# Mutating a minibinder against a 2-oxoacid:ferredoxin oxidoreductase subunit

The target was the gamma subunit of a bacterial 2-oxoacid:ferredoxin oxidoreductase, or possibly one domain of it.

Target sequence: MYYDVFISGFGGQGILLAGQLLAEAGMKKGLNVTFFPSYGVEMRGGTARCTVVLSDEEIGSPIVDNPRCVIAMNQPSLIKYRESISPGGVLIVNSSLARLEDVKGDGLESCAVPMSELAIELGNGRLANMVGLGAFAELSGALSPDEVAGAVESVVSARNRKFIPLNEKAIREGARYARENSVS

The starting design was a 69-residue minibinder: ISEEELNKIFHEWLAKGKEYFPEDSDDKDEAKKVLRKFLKDQGYSDEFVDELLKEHPDFFDLLIEHINM

The site on the target spanned a glycine-rich loop (G11 to G14), the following helix (I15 to L17), a strand and loop (F36 to V41), and R159. All structures and binding outcomes here were computer predictions, and none was measured. Mutations always refer to the binder, and the residues they touched belong to the target.

## 1. H56W

H56, in a binder loop, lay against target V41. Under H56W, the predicted interface became neither stronger nor weaker. Tryptophan kept V41 and reached Y39 and G45, but the extra coverage apparently added little. The starting design remained the running best.

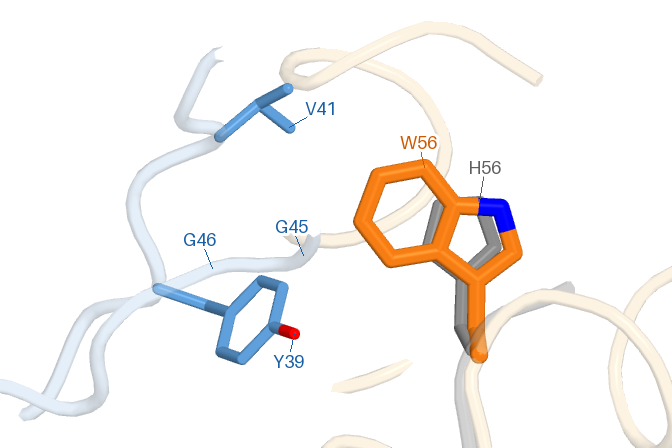
H56W beside target Y39, V41 and G45, with the old side chain gray, the new one orange and target residues blue. Here and below, any dashes link polar atoms that lie close in one sampled model; the discussion ignores those that don't recur across predictions.

## 2. L14F and S25G

L14, in the binder's first helix, touched target L16 and P37, while loop residue S25 grazed R159. The pair seemed unfavorable to predicted binding and was dropped. F14 met Q20 and F35 instead, and G25 still only grazed R159. The ring may have fitted poorly, or glycine may have loosened the loop.

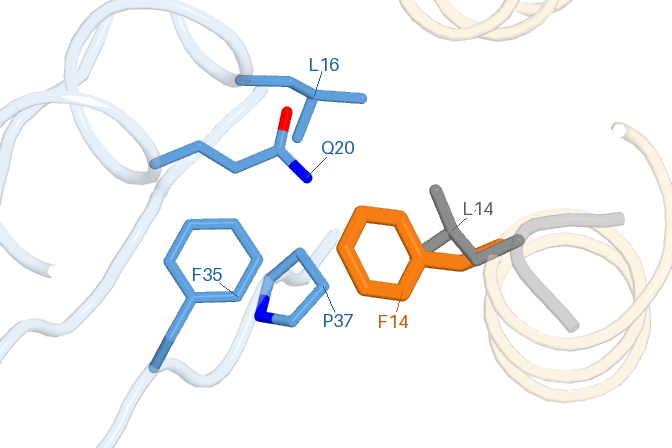
L14F with target L16, Q20, F35 and P37.

## 3. E65Q and N68Y

Both positions lay in the binder's fourth helix. E65 hydrogen-bonded to the target backbone at G12 and G14 through L17, and N68 to R126. This design was predicted to come out level with the running best and was not kept.

Q65 held only G14, while the backbone of Y68 bonded to N160. A carboxylate generally suits the exposed backbone amides where a helix begins, so losing it might have been costly. New bonds elsewhere, including binder M69 to target S157, may have compensated.

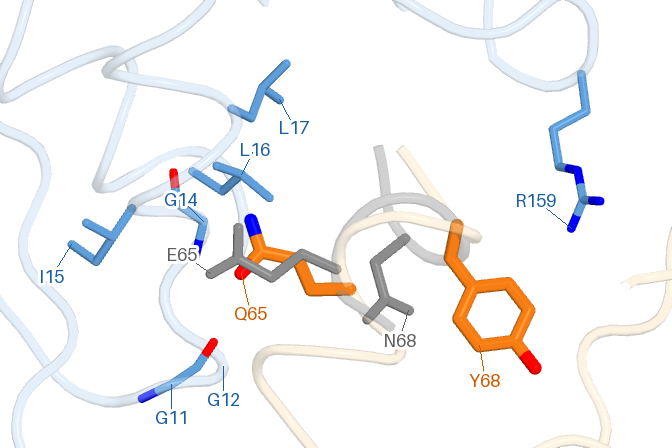
E65Q and N68Y with target G12, G14, I15, L16, L17 and R159.

## 4. L14M, D58M and M69I

L14 touched target L16 and P37, D58 in the fourth helix hydrogen-bonded to Y39, and terminal M69 rested on L17. With these mutations, predicted affinity fell, and the set was dropped. M14 added F35, M58 traded Y39 for target F10, and I69 kept L17 while its backbone bonded to S157. These contacts did not clearly explain the decline.

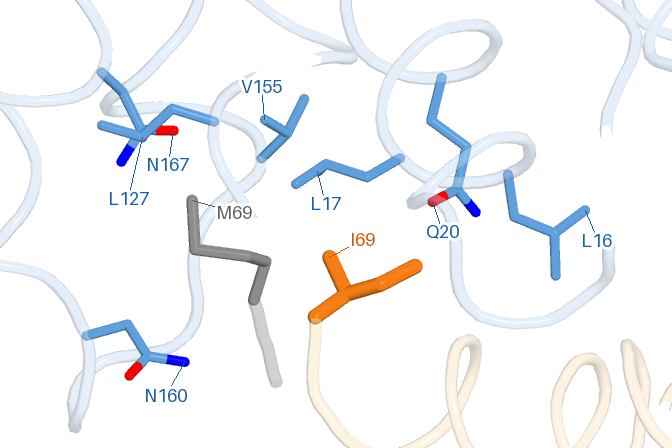
M69I with target L16, L17, V155 and N160.

## 5. F10L, D58M and M69I

Binder F10, in the first helix, lay against target P37 and S38. D58 still bonded to Y39, and M69 touched L17. Following these mutations, the binder was predicted to bind more strongly, and it became the running best.

L10 kept its predecessor's partners and added L16, M58 met target F10 and G45, and I69 stayed on L17. The backbone of binder F59 gained a bond to Y39. Design 4 shared D58M and M69I, so a better fit of leucine at position 10 was a plausible explanation, although F10L was not tried alone.

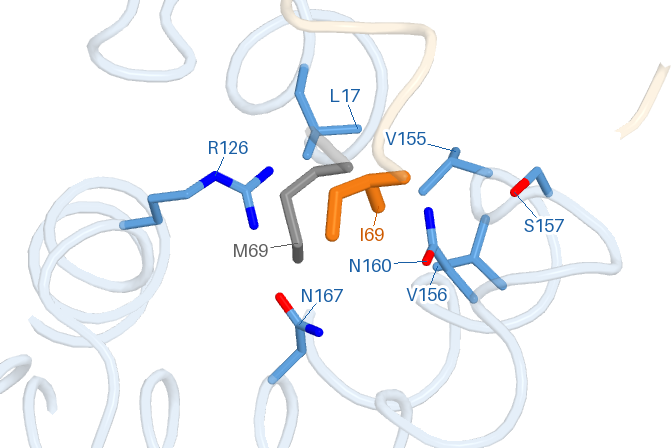
M69I with target L17, V155, V156, S157 and N160.

## 6. M58I and L62S

M58 touched target F10 and G45, and L62, also in the fourth helix, sat among G11, L16, Y39 and A48. Once both mutations were introduced, the modelled interaction weakened sharply, and they were discarded. I58 met G11 and G45, but S62 hardly reached its neighbors. Small, polar serine probably left a largely nonpolar hollow unfilled, though M58I may have contributed.

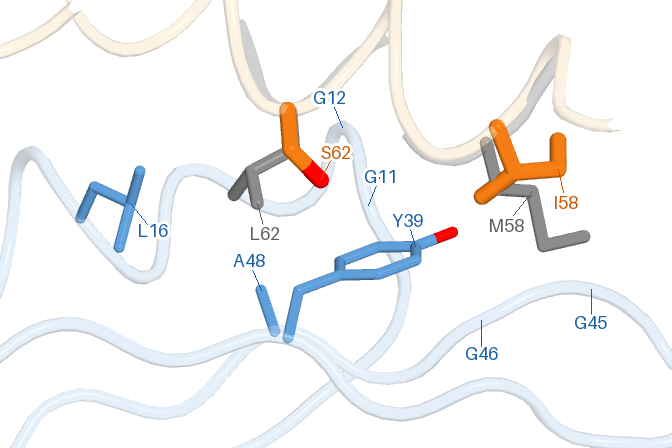
M58I and L62S with target G11, L16, Y39, G45 and A48.

## 7. L14M

L14 lay against target L16 and P37. Under L14M alone, the predicted interface was about as strong as before, so leucine stayed. Methionine kept L16 and exchanged P37 for F35, apparently an even trade between similar hydrophobic side chains.

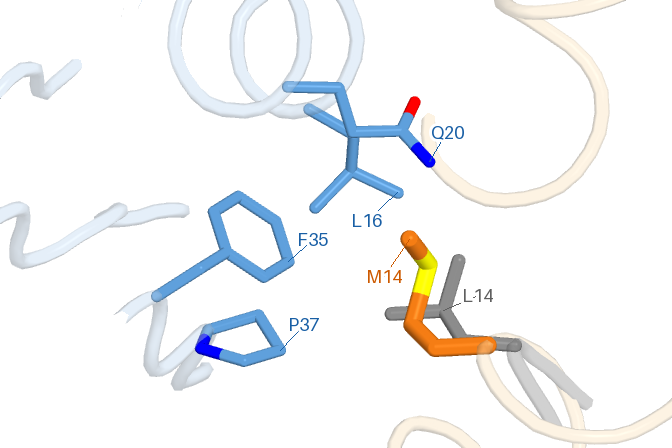
L14M with target L16, Q20, F35 and P37.

## 8. N68D

In the running best, N68 rested against target R126. N68D seemed inconsequential for predicted binding and was not retained. Aspartate formed a salt bridge with R126, but the cost of shedding water from both charges may have cancelled the gain.

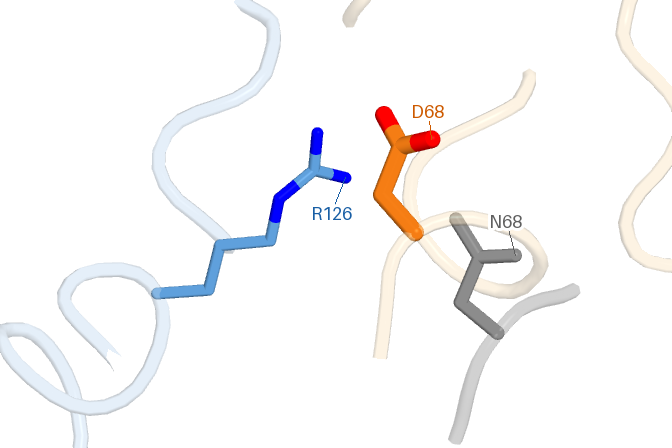
N68D with target R126, the old binder laid onto the new pose.

## 9. L6I

L6, in the first helix, touched target Y39. The L6I design was predicted to finish level with the running best, which stayed unchanged. Isoleucine met the same ring, suggesting that either branching pattern supplied enough nonpolar surface.

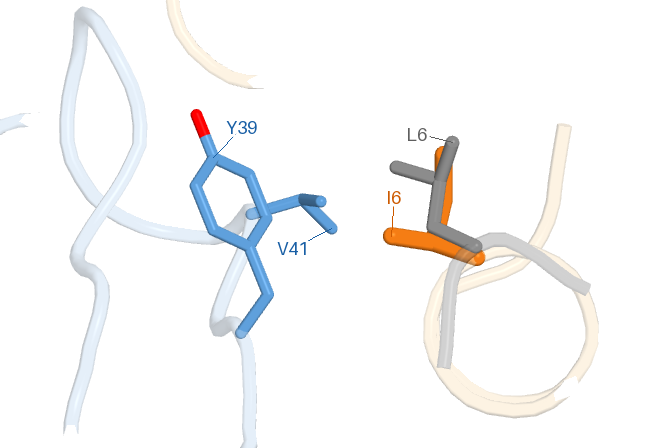
L6I with target Y39 and V41.

## 10. M58S

M58 lay against target F10 and G45. With M58S, computed affinity held steady, and methionine was retained. Serine gave up those contacts and hydrogen-bonded to the backbone of G11. Position 58 therefore did not seem to need a large hydrophobic side chain.

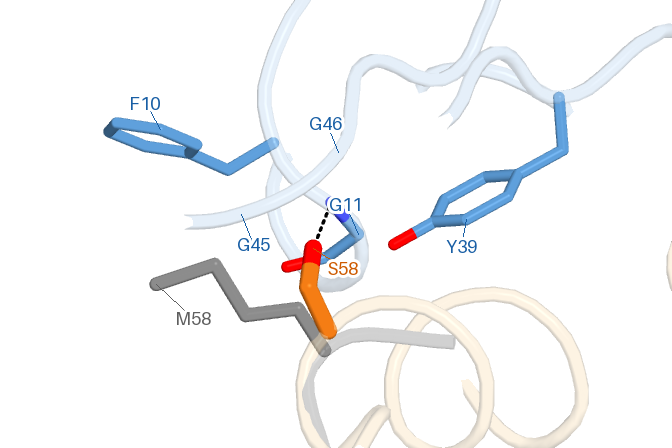
M58S with target F10, G11, Y39 and G45.

## 11. D24N

D24, in a binder loop, only brushed target R159. Following D24N, the binder was expected to bind about as strongly as before, and the mutation was set aside. Asparagine was equally distant, so the negative charge had probably contributed little.

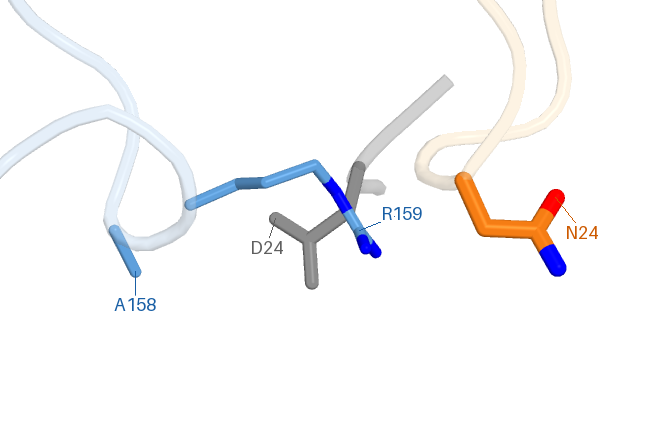
D24N with target A158 and R159.

## 12. E3I and L62S

E3, in the first helix, touched target G40 and V41 and bonded to the V41 backbone, close to the like charge of E42. L62 sat among G11, L16, Y39 and A48. Once the pair was introduced, the predicted interaction weakened, and neither mutation was kept.

I3 removed the charge pairing and added Y39, but lost the hydrogen bond. S62 again made only faint contact. Its presence here and in design 6 pointed to the loss of bulk at position 62 as a likely common cause.

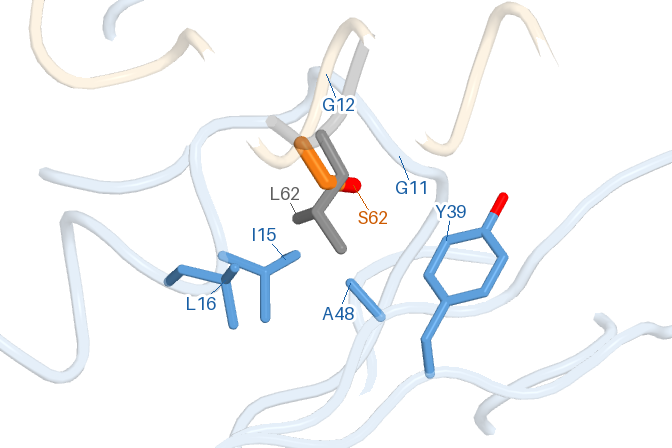
L62S with target G11, L16, Y39 and A48.

## 13. D24P and H66W

D24 brushed target R159, while H66, in the fourth helix, had no lasting target contact. Under these mutations, the predicted interface became stronger, making this design the running best.

P24 settled against R159, W66 covered L16 and Q20, and the backbone of binder I69 bonded to S157. Proline may have stiffened the loop while tryptophan buried more nonpolar surface, but their contributions could not be separated.

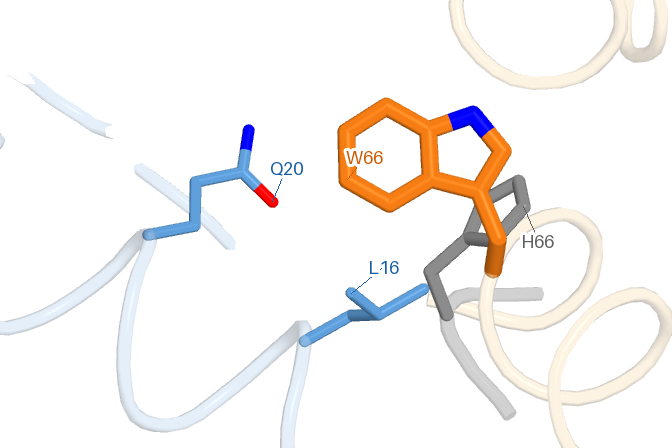
H66W with target L16 and Q20.

## 14. L62Y

L62 still touched target G11, L16, Y39 and A48. Placed in the running best, L62Y seemed favorable to predicted binding and was carried forward.

Tyrosine kept those partners, reached I15 and hydrogen-bonded to the backbone of R49. Binder D61 also came against G11. The ring probably filled the hollow more completely while its hydroxyl found a polar partner, consistent with the declines in both serine designs.

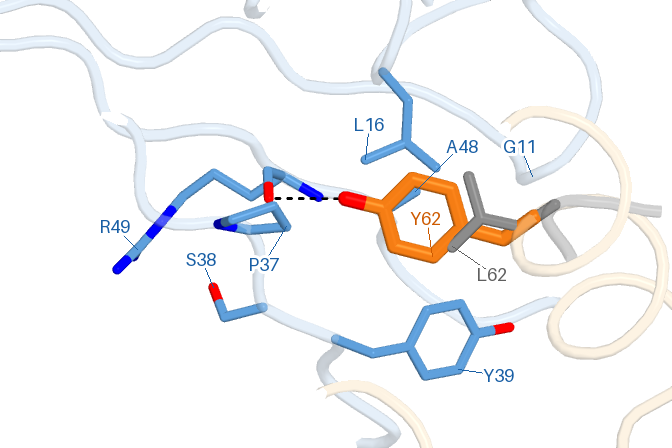
L62Y with target G11, L16, Y39, A48 and R49.

## 15. L10A, D61Q and I69V

L10 touched target P37 and S38, and D61, in the fourth helix, touched G11. I69 lay against L16, L17 and V155, with its backbone bonded to S157 and N160. This design was predicted to fall far behind the running best and was discarded.

A10 lost steady contact, Q61 stayed on G11, and V69 shifted to F163 without the former backbone bonds. Shortening the hydrophobic side chains probably loosened separate parts of the interface, though no single mutation could be blamed.

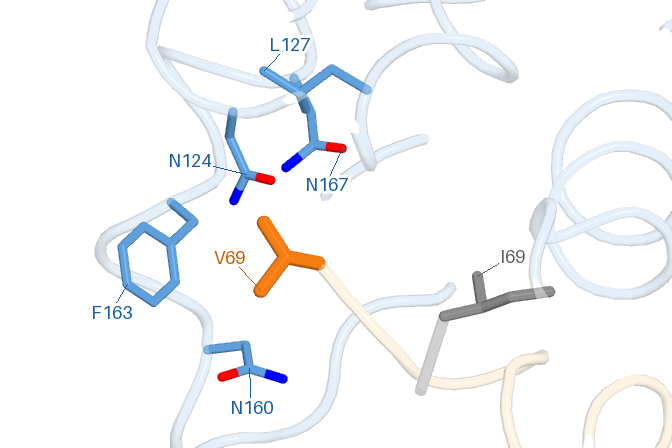
I69V with target L127, N160 and F163, the old binder laid onto the new pose.

## The overall best

Design 14 was the overall best, carrying F10L, D24P, D58M, L62Y, H66W and M69I. Its predicted binding was far better than the starting design's, and its interface was modelled with confidence.

Final sequence: ISEEELNKILHEWLAKGKEYFPEPSDDKDEAKKVLRKFLKDQGYSDEFVDELLKEHPMFFDYLIEWINI

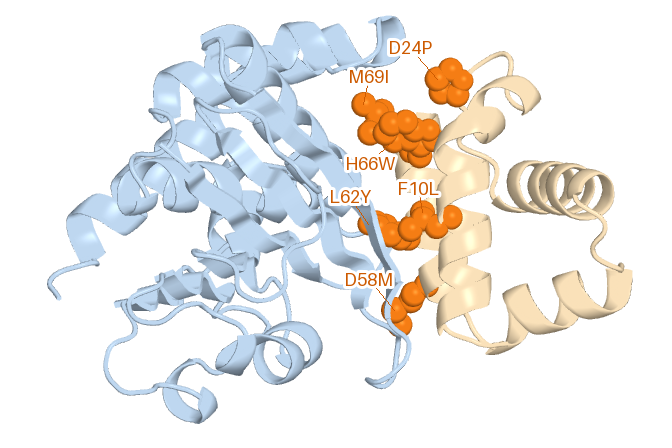
The final complex, with the target pale blue, the binder pale orange and side chains that differ from the start as orange spheres.

## What this target wanted from a binder

The predictions most clearly favored tyrosine at binder position 62, filling the space among target G11, I15, L16, Y39 and A48 and bonding to the R49 backbone. In combinations, they also favored leucine at 10 against P37 and S38, proline at 24 against R159, and tryptophan at 66 over L16 and Q20. The best design's isoleucine at 69 lay against L16, L17 and V155.

Binder E3, N7, H11 and E65 supplied hydrogen bonds to the target backbone, and D26 paired with R159, though none was tested alone. Positions 6 and 14 accepted similar aliphatic side chains, and the single mutations at 56, 58 and 68 made little predicted difference.

The predictions argued chiefly against serine at 62. With less certainty, they disfavored shrinking positions 10 and 69 together, or pairing phenylalanine at 14 with glycine at 25.